Q: One helix of this target carries an exposed glycine, with no side chain to shield its backbone. What does a binder need at such a site? The target is a tyrosine-specific phosphatase domain-containing protein from Actinomycetes.

Target: MTDPTVERLEFTAVANLRDLGGWATTDGRRVTRGRLFRSAALDRASDADRGTLVGLGLRSIYDLRSIAETQAAPDPVLAGVVGIHLDVVADAQSISAPANLDKVLSDPETVALASEKLADGSGVARMVESYRELVNLPSALASYRALFIGLLDDDAALFHCTAGKDRTGWAAASLLTLLGVERDDVYRDYLLTNEQFLPAIAHIFDGFAAAGGDPELLRPLLGVRADYLDAAFAEVEQLFGTVERYFAEGLGIDDDAQAELRERYLV

Starting nanobody: QLQLVESGGGLVQAGGSLRLSCTASGSVDSEGWFRQGPGKEREFVAVINLKNNNTYYVDSVKGRFTISRDNAKNTLYLQMNSLKSEDTAVYYCAAFELGPNVFYVYWGKGTRVTVSS

Predicted structure:
């Protein structure tokens, strides 16, 4: 606590938590603050973190994780807040990683084998393909449809997955684009995950290094990259032409609903 | 420059009651109470969102403490009933404001509560 009256508060147990508000749009408006939040999983939220989440006025928490992930690490129950589960898909399992990832990636024999595989670039290629799947899988379309239909009647909402980087990152990037945020700023928000999530898993990098691995081999898989998001936008272009048509034809969010989203979330 | 002024602390017997007050000099989205006991770190007690009146309490005070607000007086309250010796602490009013990519917490100066056996 600073001696005067103001302190910057960071969540210590909830990684990647941020307000999507404040981004400027090309028509001179801004995304409203205090209405759209994203994060990693909430299962380790402290009492102070839970108090902050209630203090933000959340109406809904949209959990984009698989049923298995949600059962293993349930969201907290918060009075007055509705939990909504939307399993986007069983996409690339490397994002969801086995439960003992820190032990697996700290064993020297396992690390040596993993290092050879990671260095061949196939993990990055798999991540790129998984971002196309966030656009084209039927469960992804159904889940993102349900999220954005929910936002038409919502108030303050938070959406998340396990790390808040991929399933959540596409939700945020596509919504900000629809709202009129310039592409450079959409990518800027997307890439903040590397600053706001990777420190929370520093022990995995440390264990890998201690077991003889190069932690830079892990970074592309545990963080995010612009070319991952490129793949999602390219898939939208291929299948639908524009983000507006992706919302209308893929997600069932027609022109009137898109206008309503802009009215609700822009100031 | 938001200012928060607490009052209502004092000495009270175990099992007794106190009501803390906090007057804010400006408008905020949510307000709450924290406390710091002797030799301990500051801990969360309760919060209220001023738009929807949702509340959250730490487990150790649920059922005994009630957070509320009188918007006409711009005053936050903490009604503390069935007080225990472990409730002895300096109680801080807090206000929460979300800025660009950061959270700001404004603190009051604190008011002391001592619960005697």

A: That is target Gly55, whose backbone hydrogen-bonds with binder Ser30 and Asn49. Every structure and outcome here is a computed prediction rather than a measurement. Numbering is sequential along each chain, without an antibody scheme.

Q: Binder Asn52 hydrogen-bonds to the backbone of target Gly57. Would N52R hurt the grip?

A: No, predicted binding improves, and this becomes the best design so far. Arg52 lies against target Gly57 and Arg59 and forms a salt bridge with Asp155, which probably outweighs the like charge of Arg59.

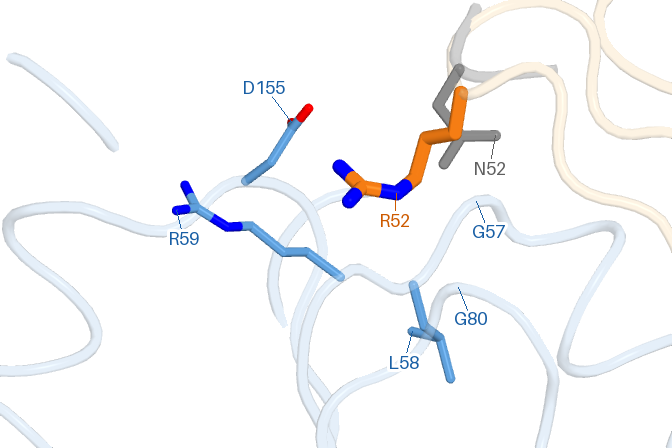
N52R near target Gly57, Arg59 and Asp155, with the old side chain gray, the new one orange and target residues blue. The close-ups each come from a single predicted structure, whose polar contacts are dashed; the discussion ignores those that don't recur across predictions.

Q: Binder Lys51 pairs with target Asp155, while Val105 touches target Leu9 and bonds backbone to backbone with Glu7. Can I order K51G/V105S without risking binding?

A: No, predicted binding drops sharply. No reliable pose emerges. The lost salt bridge may matter, but the two effects are not separated.

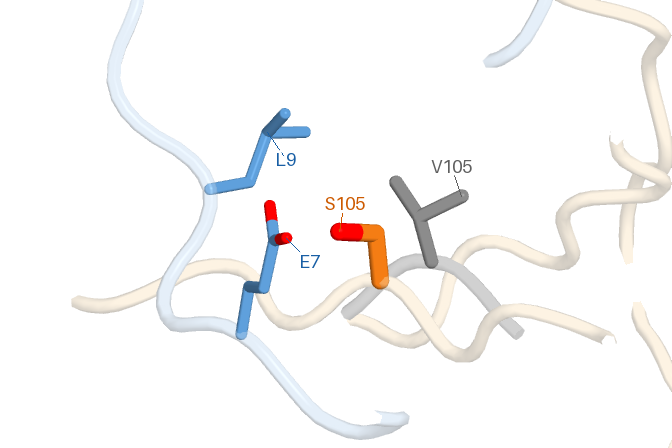
V105S beside target Glu7 and Leu9.

Q: Binder Arg52 reaches target Asp155. Would you keep R52K or drop it?

A: Drop it; modelled binding suffers badly, with no dependable placement. Positive charge alone seems insufficient, so arginine's longer reach and broader hydrogen-bonding head may count.

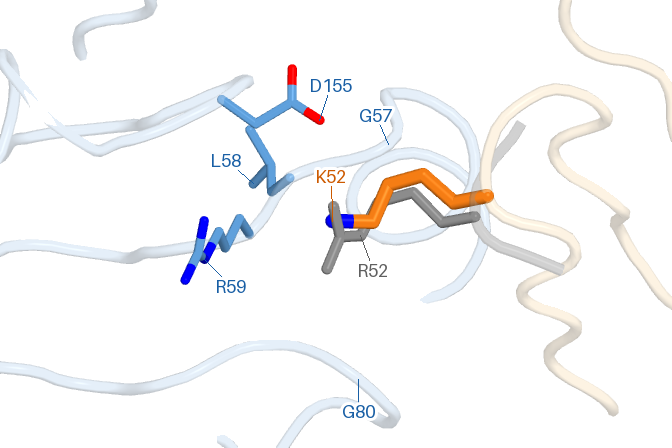
R52K near target Gly57, Arg59 and Asp155.

Q: Binder Phe103 bonds to the backbone of target Leu9 and nestles among Phe11, Leu17, Phe37 and Leu56. Val105 also meets target Leu9. Would F103G/V105S weaken the hold?

A: No, it is predicted to strengthen it, and both substitutions carry forward. Gly103 has no lasting contact and Ser105 only grazes target Arg8, but the pose shifts and binder Phe34 meets target Leu9. Glycine may let the loop resettle, though neither substitution can take sole credit.

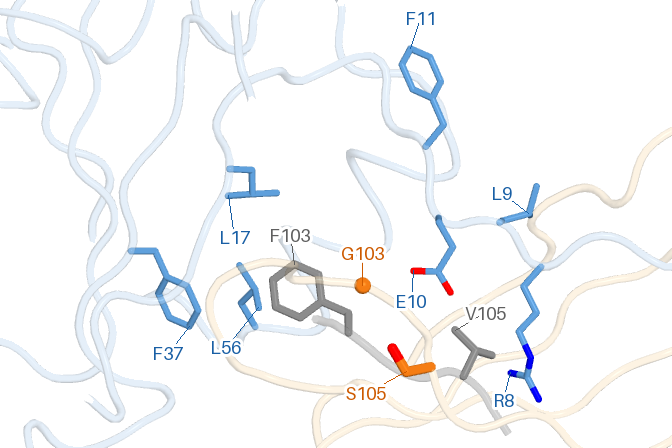
F103G/V105S with target Arg8, Leu9, Leu17 and Phe37.

Q: Binder Gly99 bonds backbone to backbone with target Asp19, and Val102 rests against target Leu17, Arg18, Asp19 and Phe37. Is G99D/V102S safe to order?

A: No, binding is expected to fall below the best design so far. The pose shifts, Asp99 merely brushes target Asp19 and Arg33, and Ser102 has no stable partner. Bringing two acids together and removing a nonpolar contact could both cost something.

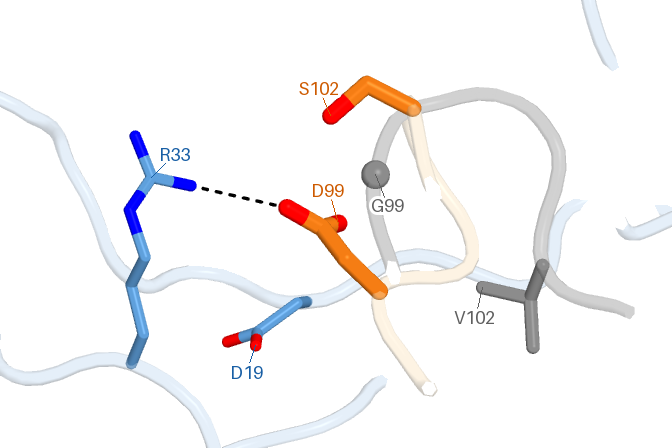
G99D/V102S near target Asp19 and Arg33, with the old binder laid onto the new pose.

Q: Binder Ser30 bonds to target Gly55, and Val102 sits against target Leu17 and Phe37. Keep S30Y/V102W or drop it?

A: Drop it; predicted binding is far worse, with no trustworthy pose. Either large ring may overcrowd its site.

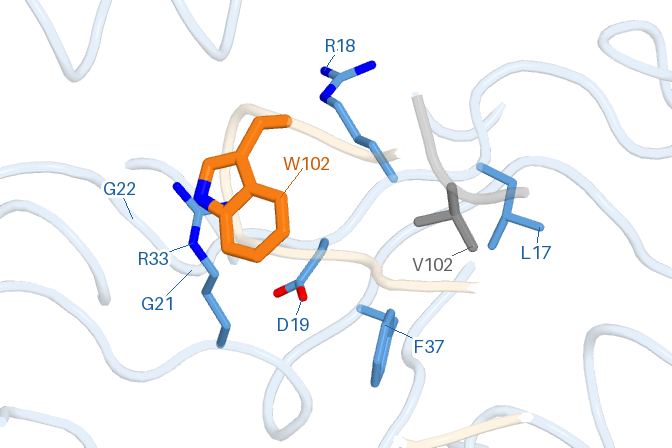
V102W laid onto the earlier pose, near target Leu17, Asp19 and Phe37.

Q: Binder Pro100 skims target Leu17, Arg18 and Gln196, and Tyr104 skims target Leu9, Gly51 and Thr52. Would P100R/Y104F hurt?

A: No, computed binding improves, making this the best design so far. Arg100 has no persistent contact and Phe104 touches the target only lightly, so the contacts do not explain the gain.

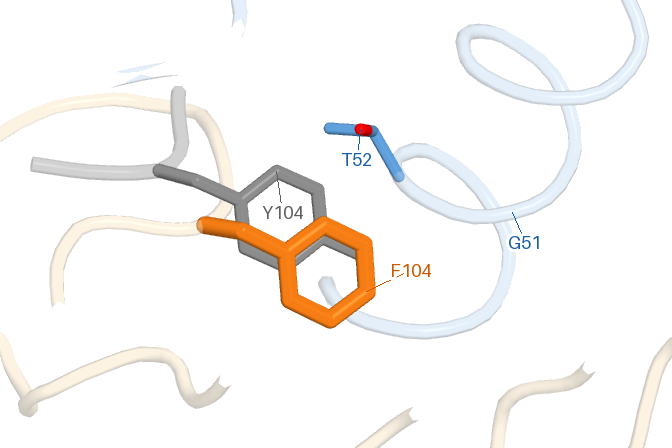
Y104F beside target Gly51 and Thr52.

Q: Binder Asn54 bonds to the backbone of target Ala79, and Phe104 brushes target Arg8, Leu9, Gly51 and Thr52. Can I order N54V/F104D without worry?

A: No, expect a large loss of binding. Val54 only grazes target Val54, Ala79 and Gly80, and Asp104 grazes target Glu7 and Arg8. Valine's side chain cannot hydrogen-bond, and aspartate may be a poor fit for the ring's largely nonpolar surroundings.

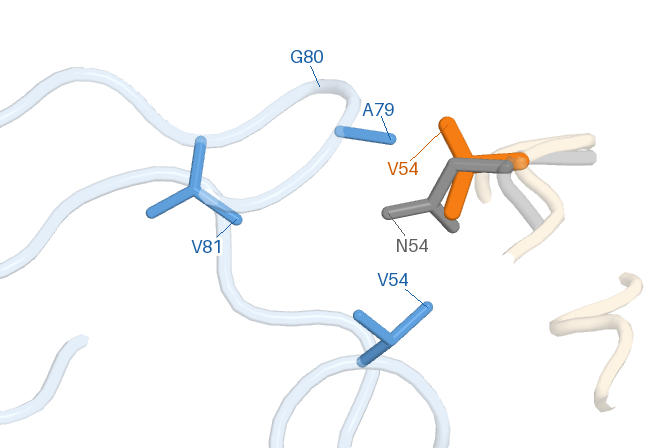
N54V near target Val54, Ala79 and Gly80.

Q: Binder Gly99 now bonds through its backbone to target Arg33, Phe104 lightly meets target Leu9, and Ser105 has no regular partner. Would you keep G99Y/F104M/S105N?

A: Drop it; modelled binding suffers greatly. Tyr99 leans on target Arg33, while Met104 and Asn105 make only glancing contacts around target Arg8. Losing glycine's flexibility or the ring at 104 might be responsible.

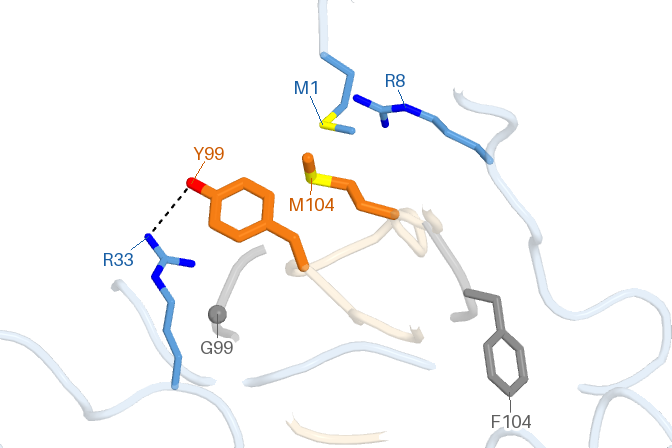
G99Y and F104M near target Arg8 and Arg33, with the old binder laid onto the new pose.

Q: Binder Asn101 just reaches target Arg8. Would N101Y loosen the grip?

A: No, predicted binding holds about steady, and the best design so far stays unchanged. Tyr101 grazes target Leu9, apparently trading one marginal contact for another.

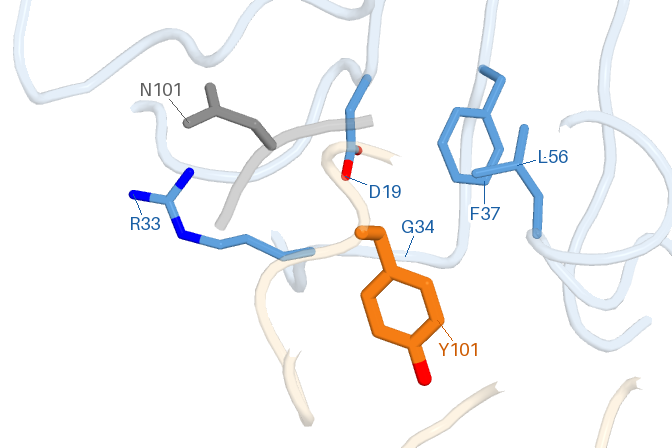
N101Y with target Asp19, Arg33 and Phe37, with the old binder laid onto the new pose.

Q: Binder Ser30 bonds to target Gly55, and Val47 covers target Gly51 and Val54. Can I safely order S30A/V47A?

A: No, computed binding falls steeply. Ala30 still touches target Gly55 but loses the hydrogen bond, and Ala47 retains only target Gly51. The pose shifts and binder Phe96 loses its helix contacts, suggesting that the trimmed side chains no longer seat that helix well.

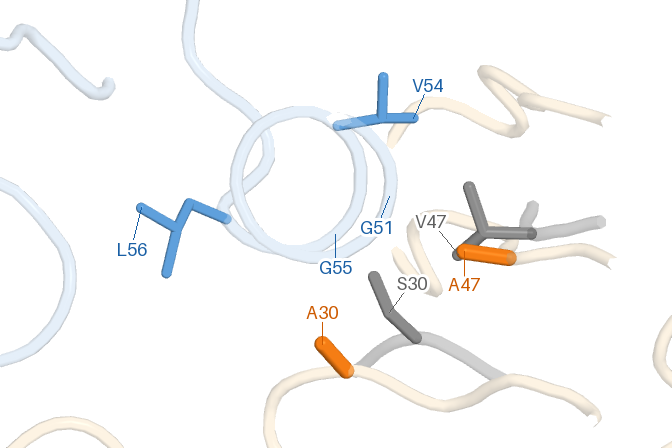
S30A/V47A against target Gly51, Val54 and Gly55.

Q: Binder Glu97 has no lasting contact, Asn101 brushes target Arg8, and Val102 meets target Leu17, Arg18, Phe37 and Leu56. Keep E97S/N101Y/V102P or drop it?

A: Keep it; predicted binding improves, and all three carry forward. Ser97 stays unengaged, Tyr101 lies against target Arg8, Arg18 and Gln196, and Pro102 covers target Leu17, Phe37 and Leu56. Binder Arg100 gains a backbone bond with target Asp19 and contact with Trp23. Proline may stiffen the loop in a useful shape. Since N101Y alone is neutral, any benefit from it presumably depends on the other substitutions.

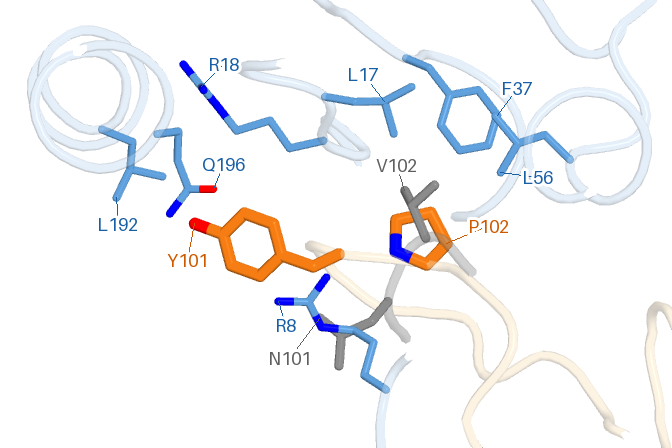
N101Y and V102P among target Arg8, Leu17, Arg18, Phe37 and Gln196.

Q: Binder Tyr56 hydrogen-bonds to target Asp47 and touches Arg50 and Val54, while Pro102 covers that nonpolar patch. Would Y56F/P102S hurt?

A: Yes, it is predicted to weaken binding. Phe56 stays against the helix without the hydrogen bond, Ser102 only skims target Arg8, and binder Arg100 loses its bond to target Asp19. The missing hydroxyl and the vacated patch are both plausible causes.

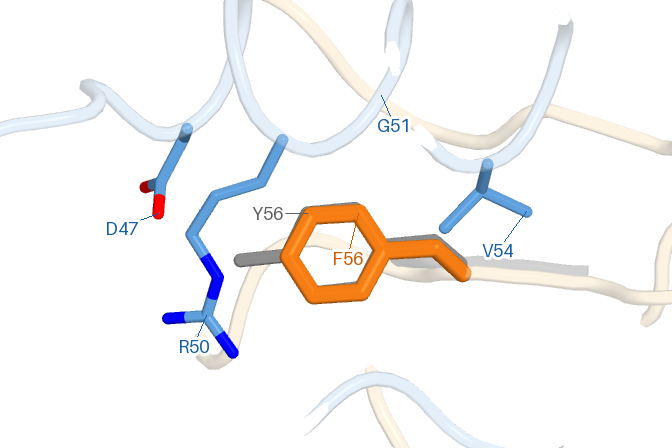
Y56F beside target Asp47, Arg50 and Val54.

Q: Binder Asn49 bonds to the backbone of target Gly55, and Arg100 engages target Arg18, Asp19 and Trp23. Can I order N49L/R100W without losing binding?

A: No, a severe drop is predicted, with no credible pose. Leucine cannot supply asparagine's hydrogen bond, and tryptophan may fit poorly.

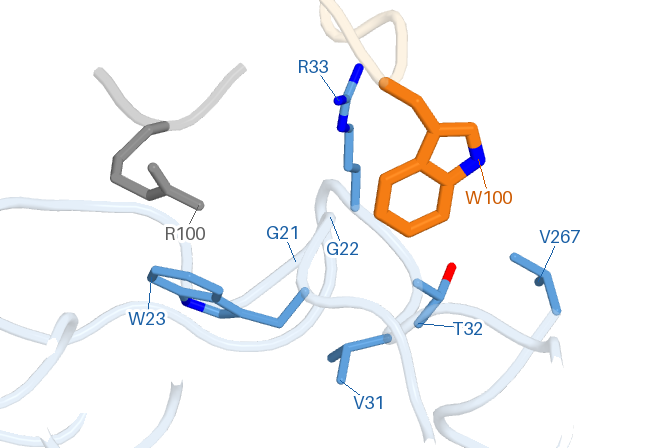
R100W laid onto the earlier pose, near target Trp23 and Arg33.

Q: Binder Phe96 presses against target Thr52, Gly55 and Leu56, and Arg100 against target Arg18 and Trp23. Would you keep F96S/R100F?

A: Drop it; expected binding is far weaker. Phe100 retains the backbone bond to target Asp19 and touches Arg18 and Leu192, but Ser96 disengages and binder Ser30 loses its hydrogen bond. That points toward the missing ring at 96, without isolating it.

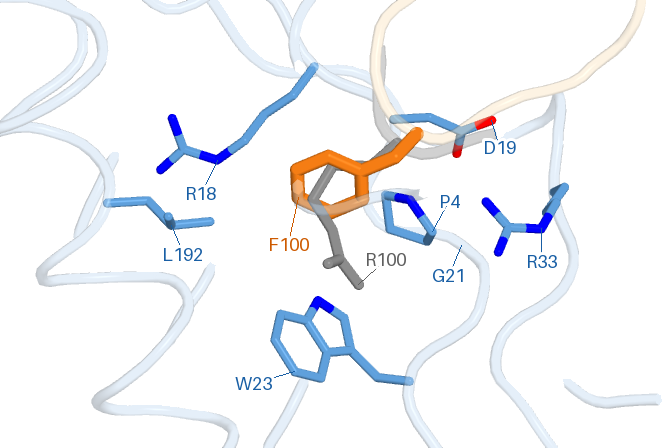
R100F near target Arg18, Asp19, Trp23 and Leu192.

Q: Binder Ser30 sits against target Gly55 and bonds to its backbone. Would S30L alone hurt the grip?

A: Yes, modelled binding weakens greatly, and no reliable pose remains. Leucine adds bulk and removes the hydroxyl. Together with the tyrosine and alanine designs, this suggests that the position needs both small size and a hydrogen bond.

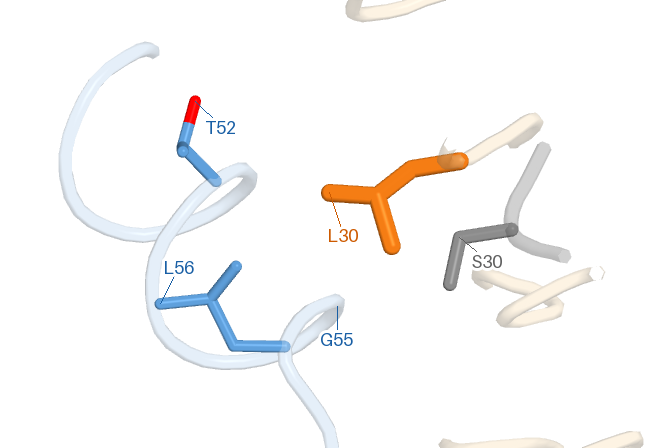
S30L beside target Thr52, Gly55 and Leu56.

Q: Binder Val47 meets target Gly51 and Val54, Gly99 grazes target Asp19, and Tyr106 rests on target Val6. Is V47H/G99Y/Y106Q a safe order?

A: No, predicted binding is far worse, and the binder finds no convincing placement. Histidine may crowd the helix, though either other substitution could contribute.

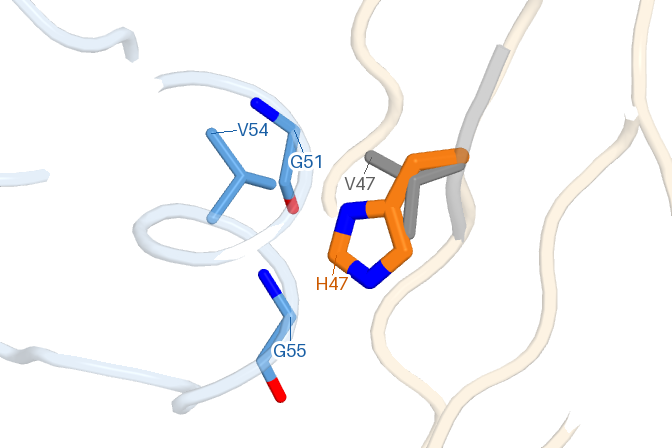
V47H laid onto the earlier pose, near target Gly51, Val54 and Gly55.

Q: Which design comes out best overall?

A: The one carrying N52R/E97S/P100R/N101Y/V102P/F103G/Y104F/V105S. It is predicted to bind far better than the start, with a confidently modelled interface.

Its sequence: QLQLVESGGGLVQAGGSLRLSCTASGSVDSEGWFRQGPGKEREFVAVINLKRNNTYYVDSVKGRFTISRDNAKNTLYLQMNSLKSEDTAVYYCAAFSLGRYPGFSYWGKGTRVTVSS

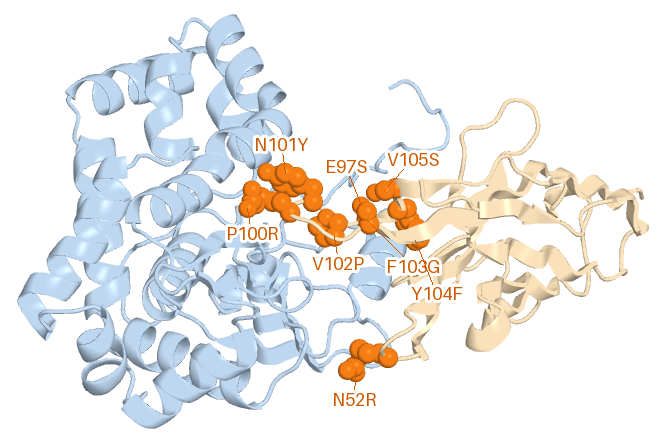
The final complex, with the target pale blue, the binder pale orange and side chains that differ from the start as orange spheres.

Q: So what does this target want from a binder?

A: The predictions favor a close fit around the target helix bearing Gly51 and Gly55. On the binder, that means small, polar Ser30 and Asn49 for the exposed backbone, nonpolar Val47 and Phe96 against the helix, and Tyr56 bonding to target Asp47. Nearby, they favor Asn54 and arginine over lysine at 52. In the final model, Arg52 bonds to the backbones of target Leu58 and Gly80, while binder Lys51 pairs with target Asp155.

In the long loop, they favor glycines at 99 and 103, a compact nonpolar residue at 102 for target Leu17, Phe37 and Leu56, and phenylalanine at 104. Binder residues 100, 104, 105 and 107 add backbone bonds to target Asp19, Leu9, Glu7 and Thr5, respectively.

They disfavor bulk at binder position 30, lost hydrogen bonds to the target backbone, and small polar replacements at 96, 102 or 104. The preferences at 30 and 52 rest on single substitutions, while the others are less certain because those changes come in combination.